Antibody Fv mutations against a Flavobacteriales PDZ domain-containing protein

The target is a PDZ domain-containing protein from Flavobacteriales: MNNELPQFKVTLGIMPNYADTKDGMLIDGVSENRPAALAGIRAGDVLTRIGSCEVTEIYSYMNCLSKVNPGDELPITVLRDGEELTVNVKF

Starting Fv, with the heavy chain (HC) and light chain (LC) each numbered sequentially: VH: QVQLQESGPGLVKPSETLSLTCSISGVLFDEMAHSWIRQSPGKGLEWIGYIFDSQRKAYNPSLKSRLTISVDTSKNQFSLKITSVTAADTAVYYCASRIFEDDGNFSYWGQGTPVTVSS VL: EIVLTQSPATLSVSPGGRASLSCRASQSITSVRSWYQQKPGQAPRLVIYGGANPNTDISPRFSGSRSGTDFNLTISRMQSGDFAVYFCQQMALRHATFGQGTKLEIK

Predicted structure:
């Protein structure tokens, strides 16, 4: 087993903040025309859930994303200005 | 089987611009963070910056004013420029890429290219 | 900036022995905590990530742990290929920092 290509089948097009707050994963940036931006996710959001999978920091995010397949549509929950916001993301 | 290869001049005069290119094969270029890291006897390993694309990038603040990192997705290449170099910029320069969009680690490394700043 | 302080600077271990390397961060604010092995003339190679997760193809003799601002690398049953310089690394505050290195040499 080697570390050649990403094992994940999809990406959101985000730049995570690596701080370990245990409260979710802060998003430092998004790229236009990628799944996160198209769904309305933006810098400053704190990602907390992908579908039924809880995100608390970068490694739980990677674990959640590894379960997603191309073409899936899933609710993604973020905290924005202290409020939960759930958006539908097409991967 | 990701392979990274640095290229560029090994000798640069003080006050001039250091310029390096990294070529990447065997990978989807858009799906990885592309980084420059340098290593010197005085400062050890020093991260320079990374780039996914023009909208997702970060630079070491101590170098930011002299630093440009650029990508060319059509060639699977990214580059480094550092202006106004001094002896402190003498180092082995590595390009490195991370496995996934953002795992925070440097999983793939080039072989490194030594750059000396000397008059 | 998060400063990583490694200790010891040099560690001498007999073949078959156990090595314990330490890295202390000036702040404990990130999950990204990694160890790299570097042999002369080669680039660093990722051996442990996330504080405790072995990278692909790394012997189970390598293990990592973390607590608070500290994270450690342990190598059991030292083999000739394990003698190298080891660096710790973190990524937070939008940039990476590395420790100064620990040279692991034959006693």
């Amino acid at each position: 087993m080697n570390n050649e290509l990403p094992q994940f089948k999809v990406t959101l097009g985000i730049m995570p903040n690596y701080a370990d707050t245990k409260d979710g994963m802060l998003i430092d940036g998004v790229s236009e025309n990628r799944p996160a931006a198209l769904a309305g996710i933006r810098a400053g959001d704190v990602l907390t859930r992908i579908g039924s999978c809880e995100v608390t920091e970068i490694y739980s995010y990677m674990n959640c994303l590894s379960k997603v397949n191309p073409g899936d549509e899933l609710p993604i929950t973020v905290l924005r200005d202290g409020e939960e916001l759930t958006v539908n993301v097409k991967f | 089987q990701v392979q990274l290869q640095e290229s560029g001049p090994g000798l640069v005069k003080p006050s001039e611009t250091l310029s390096l290119t990294c070529s990447i094969s065997g990978v989807l270029f858009d799906e990885m963070a592309h980084s420059w890291i340098r290593q010197s006897p005085g400062k050890g390993l020093e991260w320079i910056g990374y780039i996914f694309d023009s909208q997702r990038k970060a630079y070491n603040p101590s170098l930011k004013s002299r630093l440009t990192i650029s990508v060319d997705t059509s060639k699977n290449q990214f580059s480094l420029k550092i202006t106004s170099v001094t002896a402190a910029d003498t180092a082995v320069y590595y390009c490195a890429s991370r496995i996934f969009e953002d795992d925070g680690n440097f999983s793939y490394w080039g072989q490194g290219t030594p750059v000396t700043v000397s008059s | 900036e998060i400063v990583l302080t490694q200790s010891p600077a040099t560690l001498s271990v007999s073949p078959g022995g156990r090595a314990s390397l330490s890295c202390r961060a000036s702040q404990s604010i990130t999950s990204v905590r990694s160890w790299y092995q570097q042999k002369p003339g080669q680039a660093p190679r990722l051996v442990i990530y996330g504080g405790a997760n072995p990278n692909t193809d790394i012997s189970p003799r390598f293990s990592g742990s973390r607590s608070g601002t500290d994270f450690n690398l342990t190598i059991s049953r030292m083999q000739s290929g394990d003698f190298a310089v080891y660096f710790c690394q973190q990524m937070a505050l939008r940039h990476a920092t590395f420790g100064q290195g620990t040279k692991l040499e034959i006693k």

All structures and binding outcomes here were computed rather than measured.

1. HC I99D produced much looser predicted binding than the parent sequence. I99, in CDR-H3, had no steady target contact, and the mutant could not be placed reliably. Contacts don't explain this, though a charge replacing a hydrophobic side chain may have unsettled the loop.

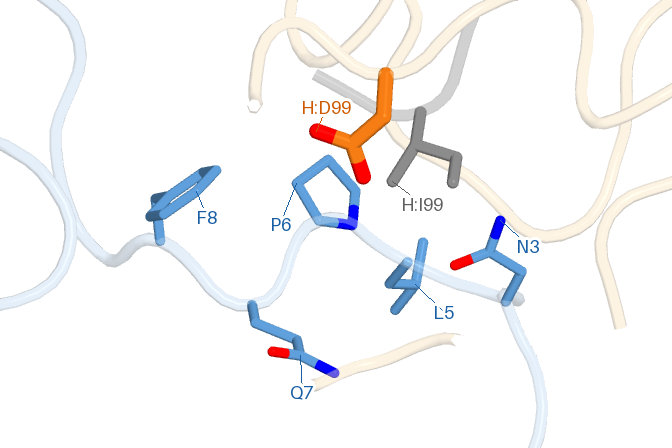
HC I99D laid onto the parent's pose near target L5, P6 and F8, with the old side chain gray, the new one orange and target residues blue. Throughout, dashed lines are the polar contacts of just the one model drawn; some don't hold up in repeat predictions, and the text doesn't count them.

2. With HC R56D and LC I29R, predicted engagement stayed about the same. R56 (CDR-H2) gave up target M15 and S31, and position 29 (CDR-L1) lost a backbone hydrogen bond to target D20. The pose shifted, so these contacts were perhaps dispensable or compensated for.

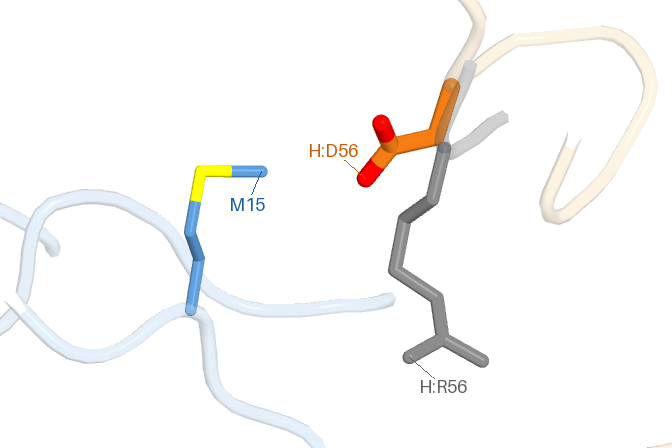
HC R56D near target M15, with the parent laid onto the new pose.

3. HC Q55G with LC M91S was predicted to lower affinity. Q55 (CDR-H2) had only grazed target E32, whereas M91 (CDR-L3) had rested against target Y18. No dependable pose emerged. Serine would cover that ring poorly, but either mutation could have been responsible.

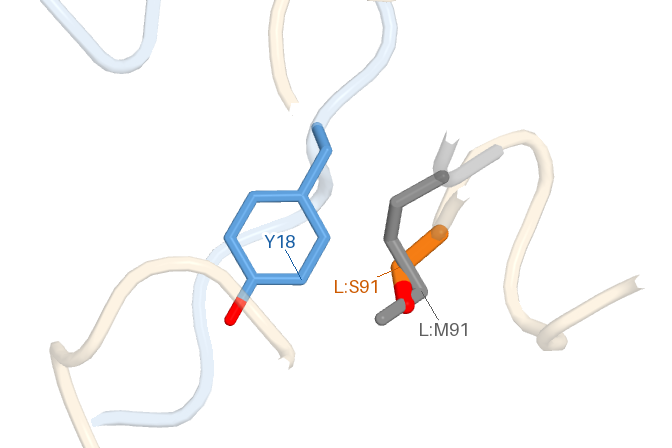
LC M91S beside target Y18.

4. The prediction for HC G104H plus LC S31Y was a large affinity loss. G104 (CDR-H3) had brushed target Y18, and LC S31 (CDR-L1) had sat against target D20 and Y59. The mutant's pose was uncertain, possibly because rings overfilled one or both sites.

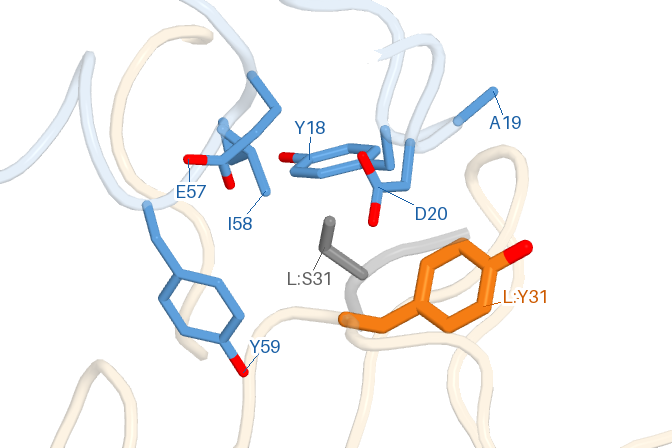
LC S31Y near target Y18, D20 and Y59.

5. The mutant with HC D102F and LC L93S was expected to bind far more tightly. D102 (CDR-H3) had only skimmed target P16, Y18, I58 and M62. F102 packed against target F8 and M62, and its backbone hydrogen-bonded to target Y18. Position 93 (CDR-L3) had no steady contact before or after. An aromatic ring plausibly suited this greasy patch better than a carboxylate, although the mutations were never separated. Both were carried forward.

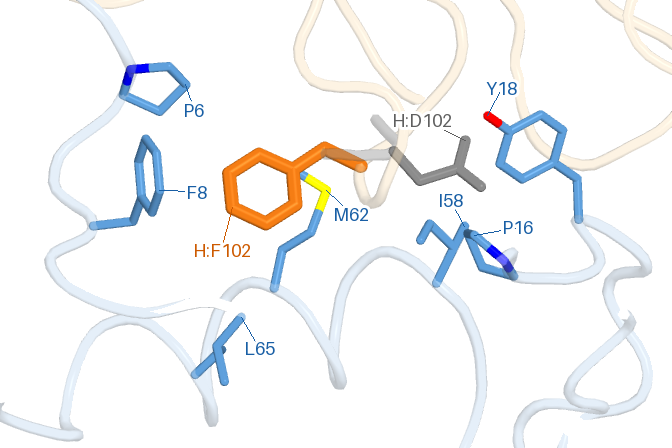
HC D102F among target F8, P16, Y18 and M62.

6. HC E101D with HC D103P, both in CDR-H3, gave much weaker modelled binding. D101 kept the glutamate's hydrogen bonds to target Y61 and the L12–I14 backbone, adding a backbone-to-backbone bond with I14. P103 lay against target I58 and M62 but lost the aspartate's hydrogen bond to Y59, and the pose shifted. That loss, or proline's constraint on the loop, could have been the cost.

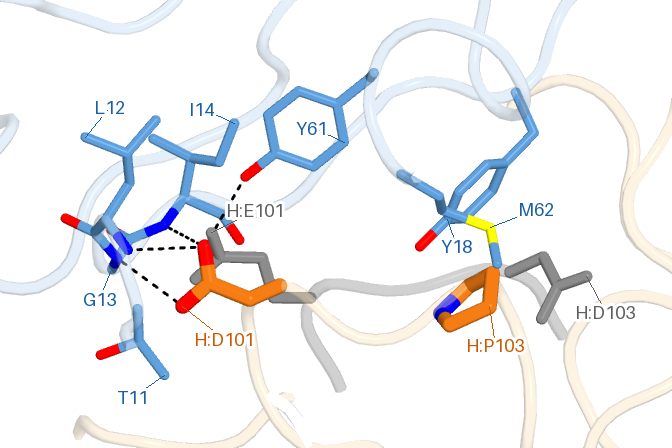
HC E101D and D103P near target L12, G13, I14, Y61 and M62.

7. Predicted engagement fell sharply with LC V32F. This CDR-L1 valine had packed on target Y18, while phenylalanine met target I58 and Y59 instead. HC Q1 and Y108 also lost contacts with the target's N-terminus, suggesting that the added bulk disturbed the wider fit.

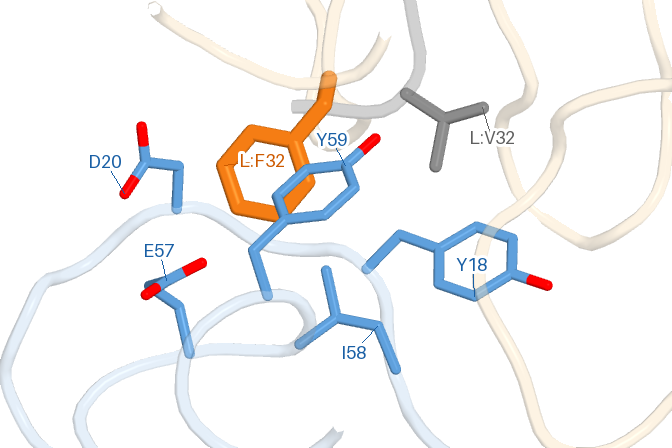
LC V32F near target Y18, I58 and Y59.

8. HC E101Q plus LC R94I was predicted to reduce affinity greatly. Q101 still bonded to the target's L12 and G13 backbone but lost I14 and Y61. In CDR-L3, I94 hardly reached target M15, where arginine had packed. A neutral amide probably fitted the backbone NH groups less well than a carboxylate, though the blame cannot be divided.

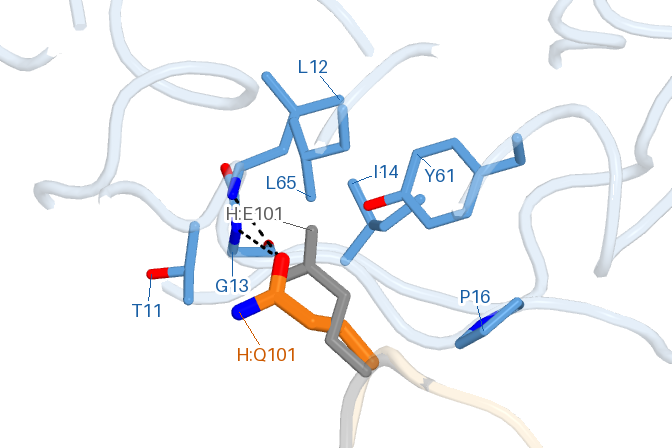
HC E101Q near target T11, L12, G13, I14 and Y61.

9. HC F52W was expected to bind less tightly than the parent sequence. This CDR-H2 phenylalanine had no steady contact, and tryptophan only grazed target S31. A backbone hydrogen bond between LC S31 and target Y18 disappeared, so the larger ring may have hurt indirectly.

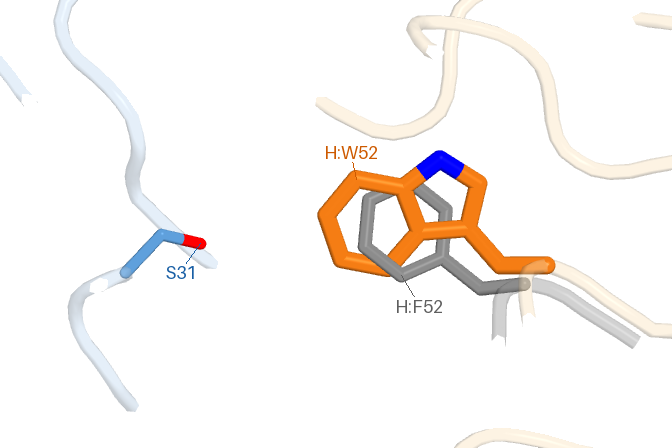
HC F52W beside target S31.

10. HC E101D alone produced tighter predicted binding. The shorter acid kept the hydrogen bonds to target Y61 and the L12–I14 backbone, added a backbone-to-backbone bond with I14, and packed on target G13 and L65. The pose shifted, bringing HC F100 onto target G13 and I14, while some outlying contacts went. Aspartate apparently drew CDR-H3 closer to this stretch, which also implicated D103P in mutant 6. E101D joined the parent sequence.

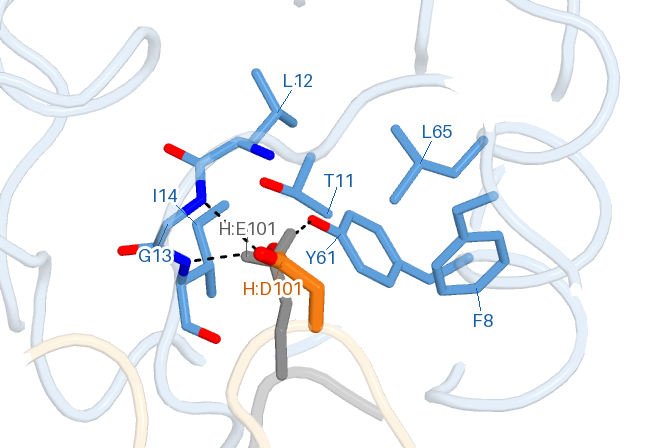
HC E101D against target L12, G13, I14, Y61 and L65.

11. Modelled engagement dropped steeply with HC D103N and LC R94Y. N103 still packed on target Y59 but no longer hydrogen-bonded to it. Y94 exchanged arginine's salt bridge with target D28 for contacts with M15, P16 and Y18. HC F100 also left target G13 and I14. The new packing apparently could not replace what was lost.

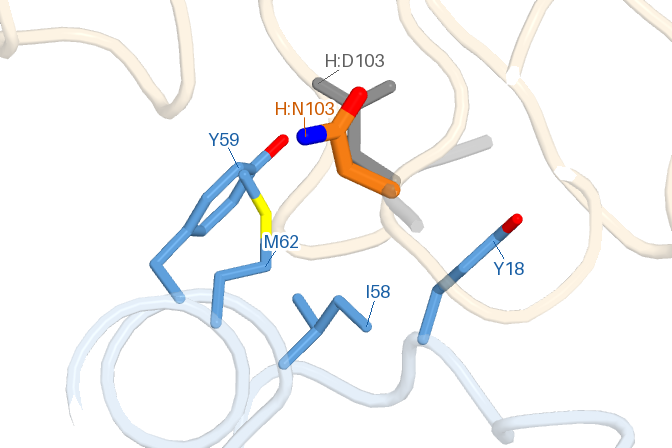
HC D103N near target Y59 and M62.

12. HC I99D with LC V32F was predicted to be strongly affinity-lowering. I99 had by now come to rest on target L5, a hydrophobic contact that aspartate lost. F32 moved from target Y18 to Y59, the pose shifted, and HC D103 lost its hold on Y59. Each mutation had already done badly alone.

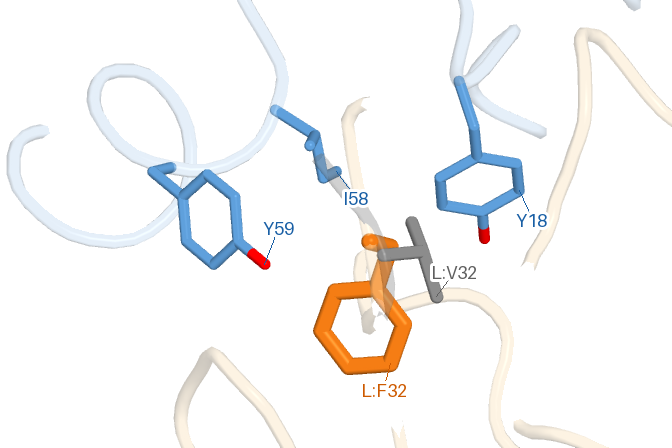
LC V32F beside target Y18, I58 and Y59.

13. For LC S31G, the prediction was reduced affinity. Serine had packed on target Y59, while glycine only brushed Y18 and Y59. The salt bridge from HC E31 to target R34 also went. A small side chain seemed to fill this spot better than none.

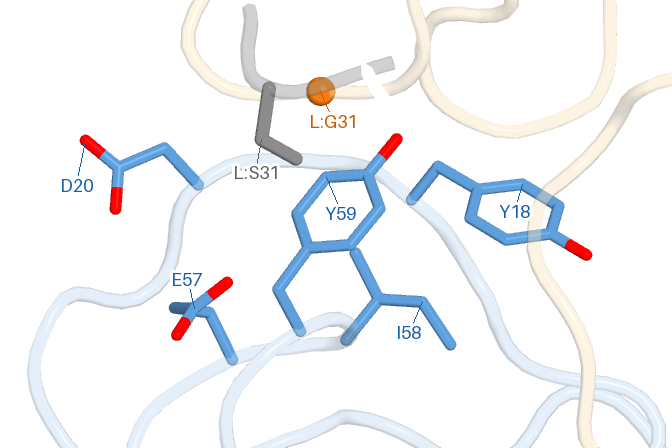
LC S31G near target Y18 and Y59.

14. The mutant with HC F100V and HC F106Y, both in CDR-H3, was expected to bind less tightly. F100 had covered target G13, I14, M15 and S31, but valine reached only M15, and neighbouring HC D101 lost some packing. Position 106 had no steady contact either way, making the missing ring at 100 the likelier cause.

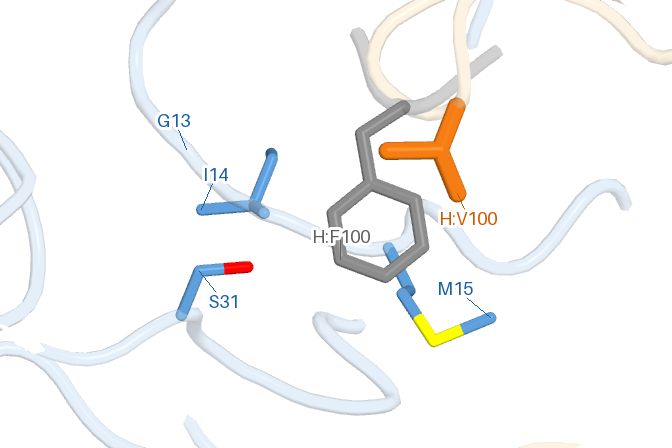
HC F100V near target G13, I14, M15 and S31.

15. HC M32Y with HC I99D gave far looser predicted binding. M32 (CDR-H1) had no steady contact, I99 had packed on target L5, and the mutant had no trustworthy pose. Since I99D had been costly alone, this revealed little about M32Y.

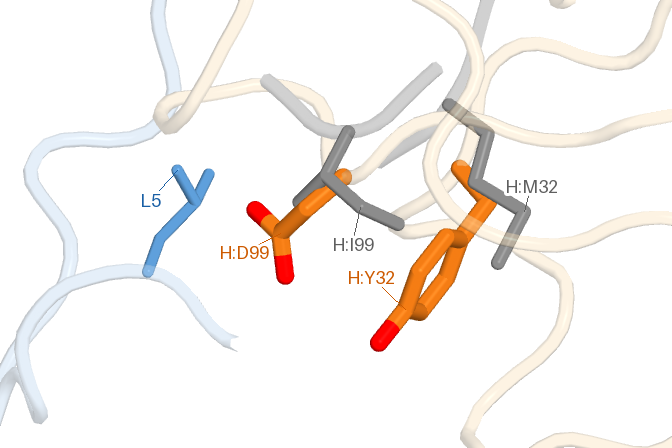
HC I99D and M32Y, with target L5.

16. Predicted engagement waned when LC V32F was tried alone on the updated parent sequence. This time the ring kept target Y18 while adding I58 and Y59, and the HC E31 salt bridge to target R34 was lost. Losing Y18 therefore could not be the whole explanation, and excess bulk fitted the results better.

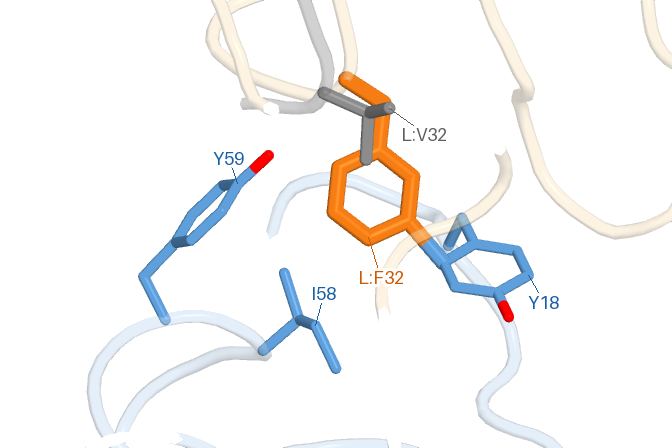
LC V32F against target Y18, I58 and Y59.

17. HC Y108V with LC I29S was predicted to roughly preserve affinity. Position 108, at the end of CDR-H3, went from packing on target N3 to grazing it, and LC position 29 had no steady contact before or after. The HC E31 salt bridge to target R34 vanished here too, suggesting it was not essential. The parent sequence was kept.

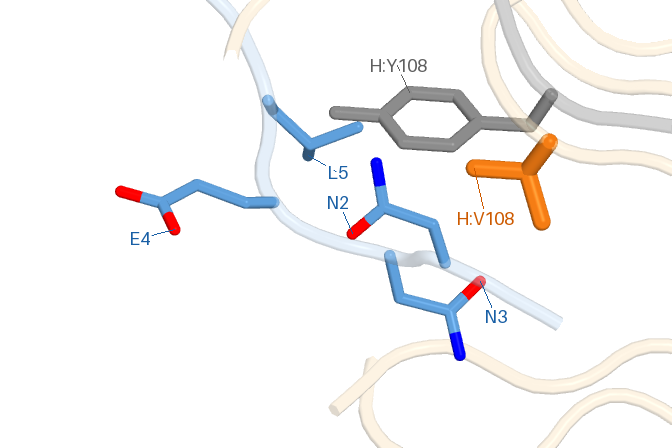
HC Y108V near target N2, N3, E4 and L5.

18. The prediction for LC V32M plus LC Y49H was a large drop in affinity. M32 kept target Y18 and reached I58, while histidine lost the framework tyrosine's hydrogen bond to target Q7. The pose shifted and HC D103 let go of target Y59. Crowding at 32 was again plausible, but Y49H may have contributed.

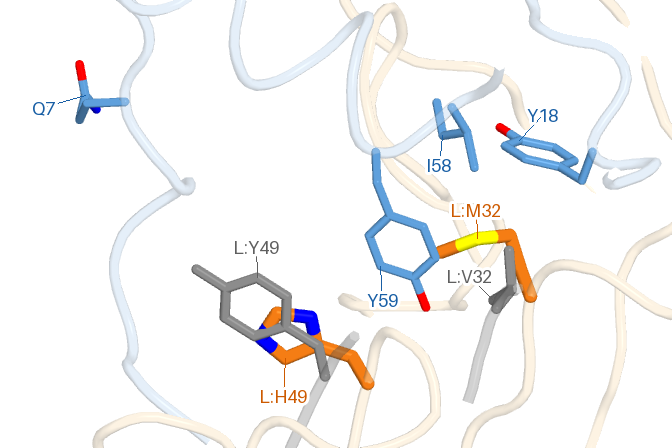
LC V32M and Y49H near target Q7, Y18, I58 and Y59.

The best design overall was mutant 10, carrying HC E101D, HC D102F and LC L93S. It had a confidently modelled interface and was predicted to bind far better than the starting Fv.

Final sequence: VH: QVQLQESGPGLVKPSETLSLTCSISGVLFDEMAHSWIRQSPGKGLEWIGYIFDSQRKAYNPSLKSRLTISVDTSKNQFSLKITSVTAADTAVYYCASRIFDFDGNFSYWGQGTPVTVSS VL: EIVLTQSPATLSVSPGGRASLSCRASQSITSVRSWYQQKPGQAPRLVIYGGANPNTDISPRFSGSRSGTDFNLTISRMQSGDFAVYFCQQMASRHATFGQGTKLEIK

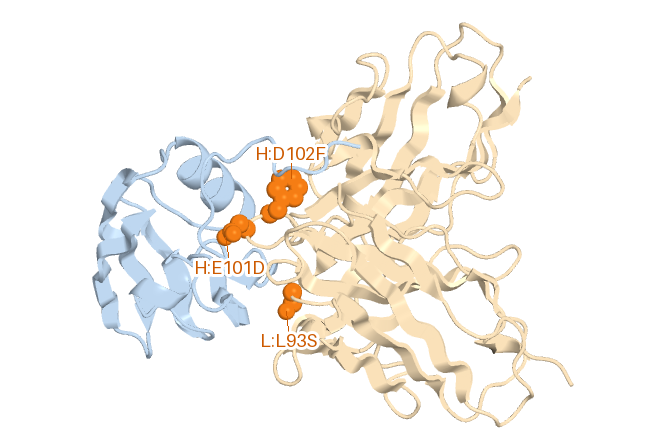
The final complex, with the target pale blue, the binder pale orange and side chains that differ from the start as orange spheres.

For this target, the predictions favor an interface centred on CDR-H3. The best-supported choice is a short acid at HC 101, hydrogen-bonding to target Y61 and the L12–I14 backbone. It is flanked by aromatic rings, with HC F100 over target G13–M15 and HC F102 against target F8 and M62. Hydrophobic HC I99 meets target L5, and HC D103 hydrogen-bonds to target Y59. The evidence for 100, 102 and 103 comes from paired mutations.

On the light chain, the predictions favor compact residues, with LC S31 against target Y59 and LC V32 against target Y18. Paired mutations also suggest keeping LC M91 on target Y18, LC R94 opposite target D28 and LC Y49 by target Q7. LC 29, HC 56 and HC 108 appear more tolerant. The changes to avoid are aspartate at HC 99, tryptophan at HC 52, glycine at LC 31, extra bulk at LC 32 and, probably, loss of the acid at HC 101 or 103.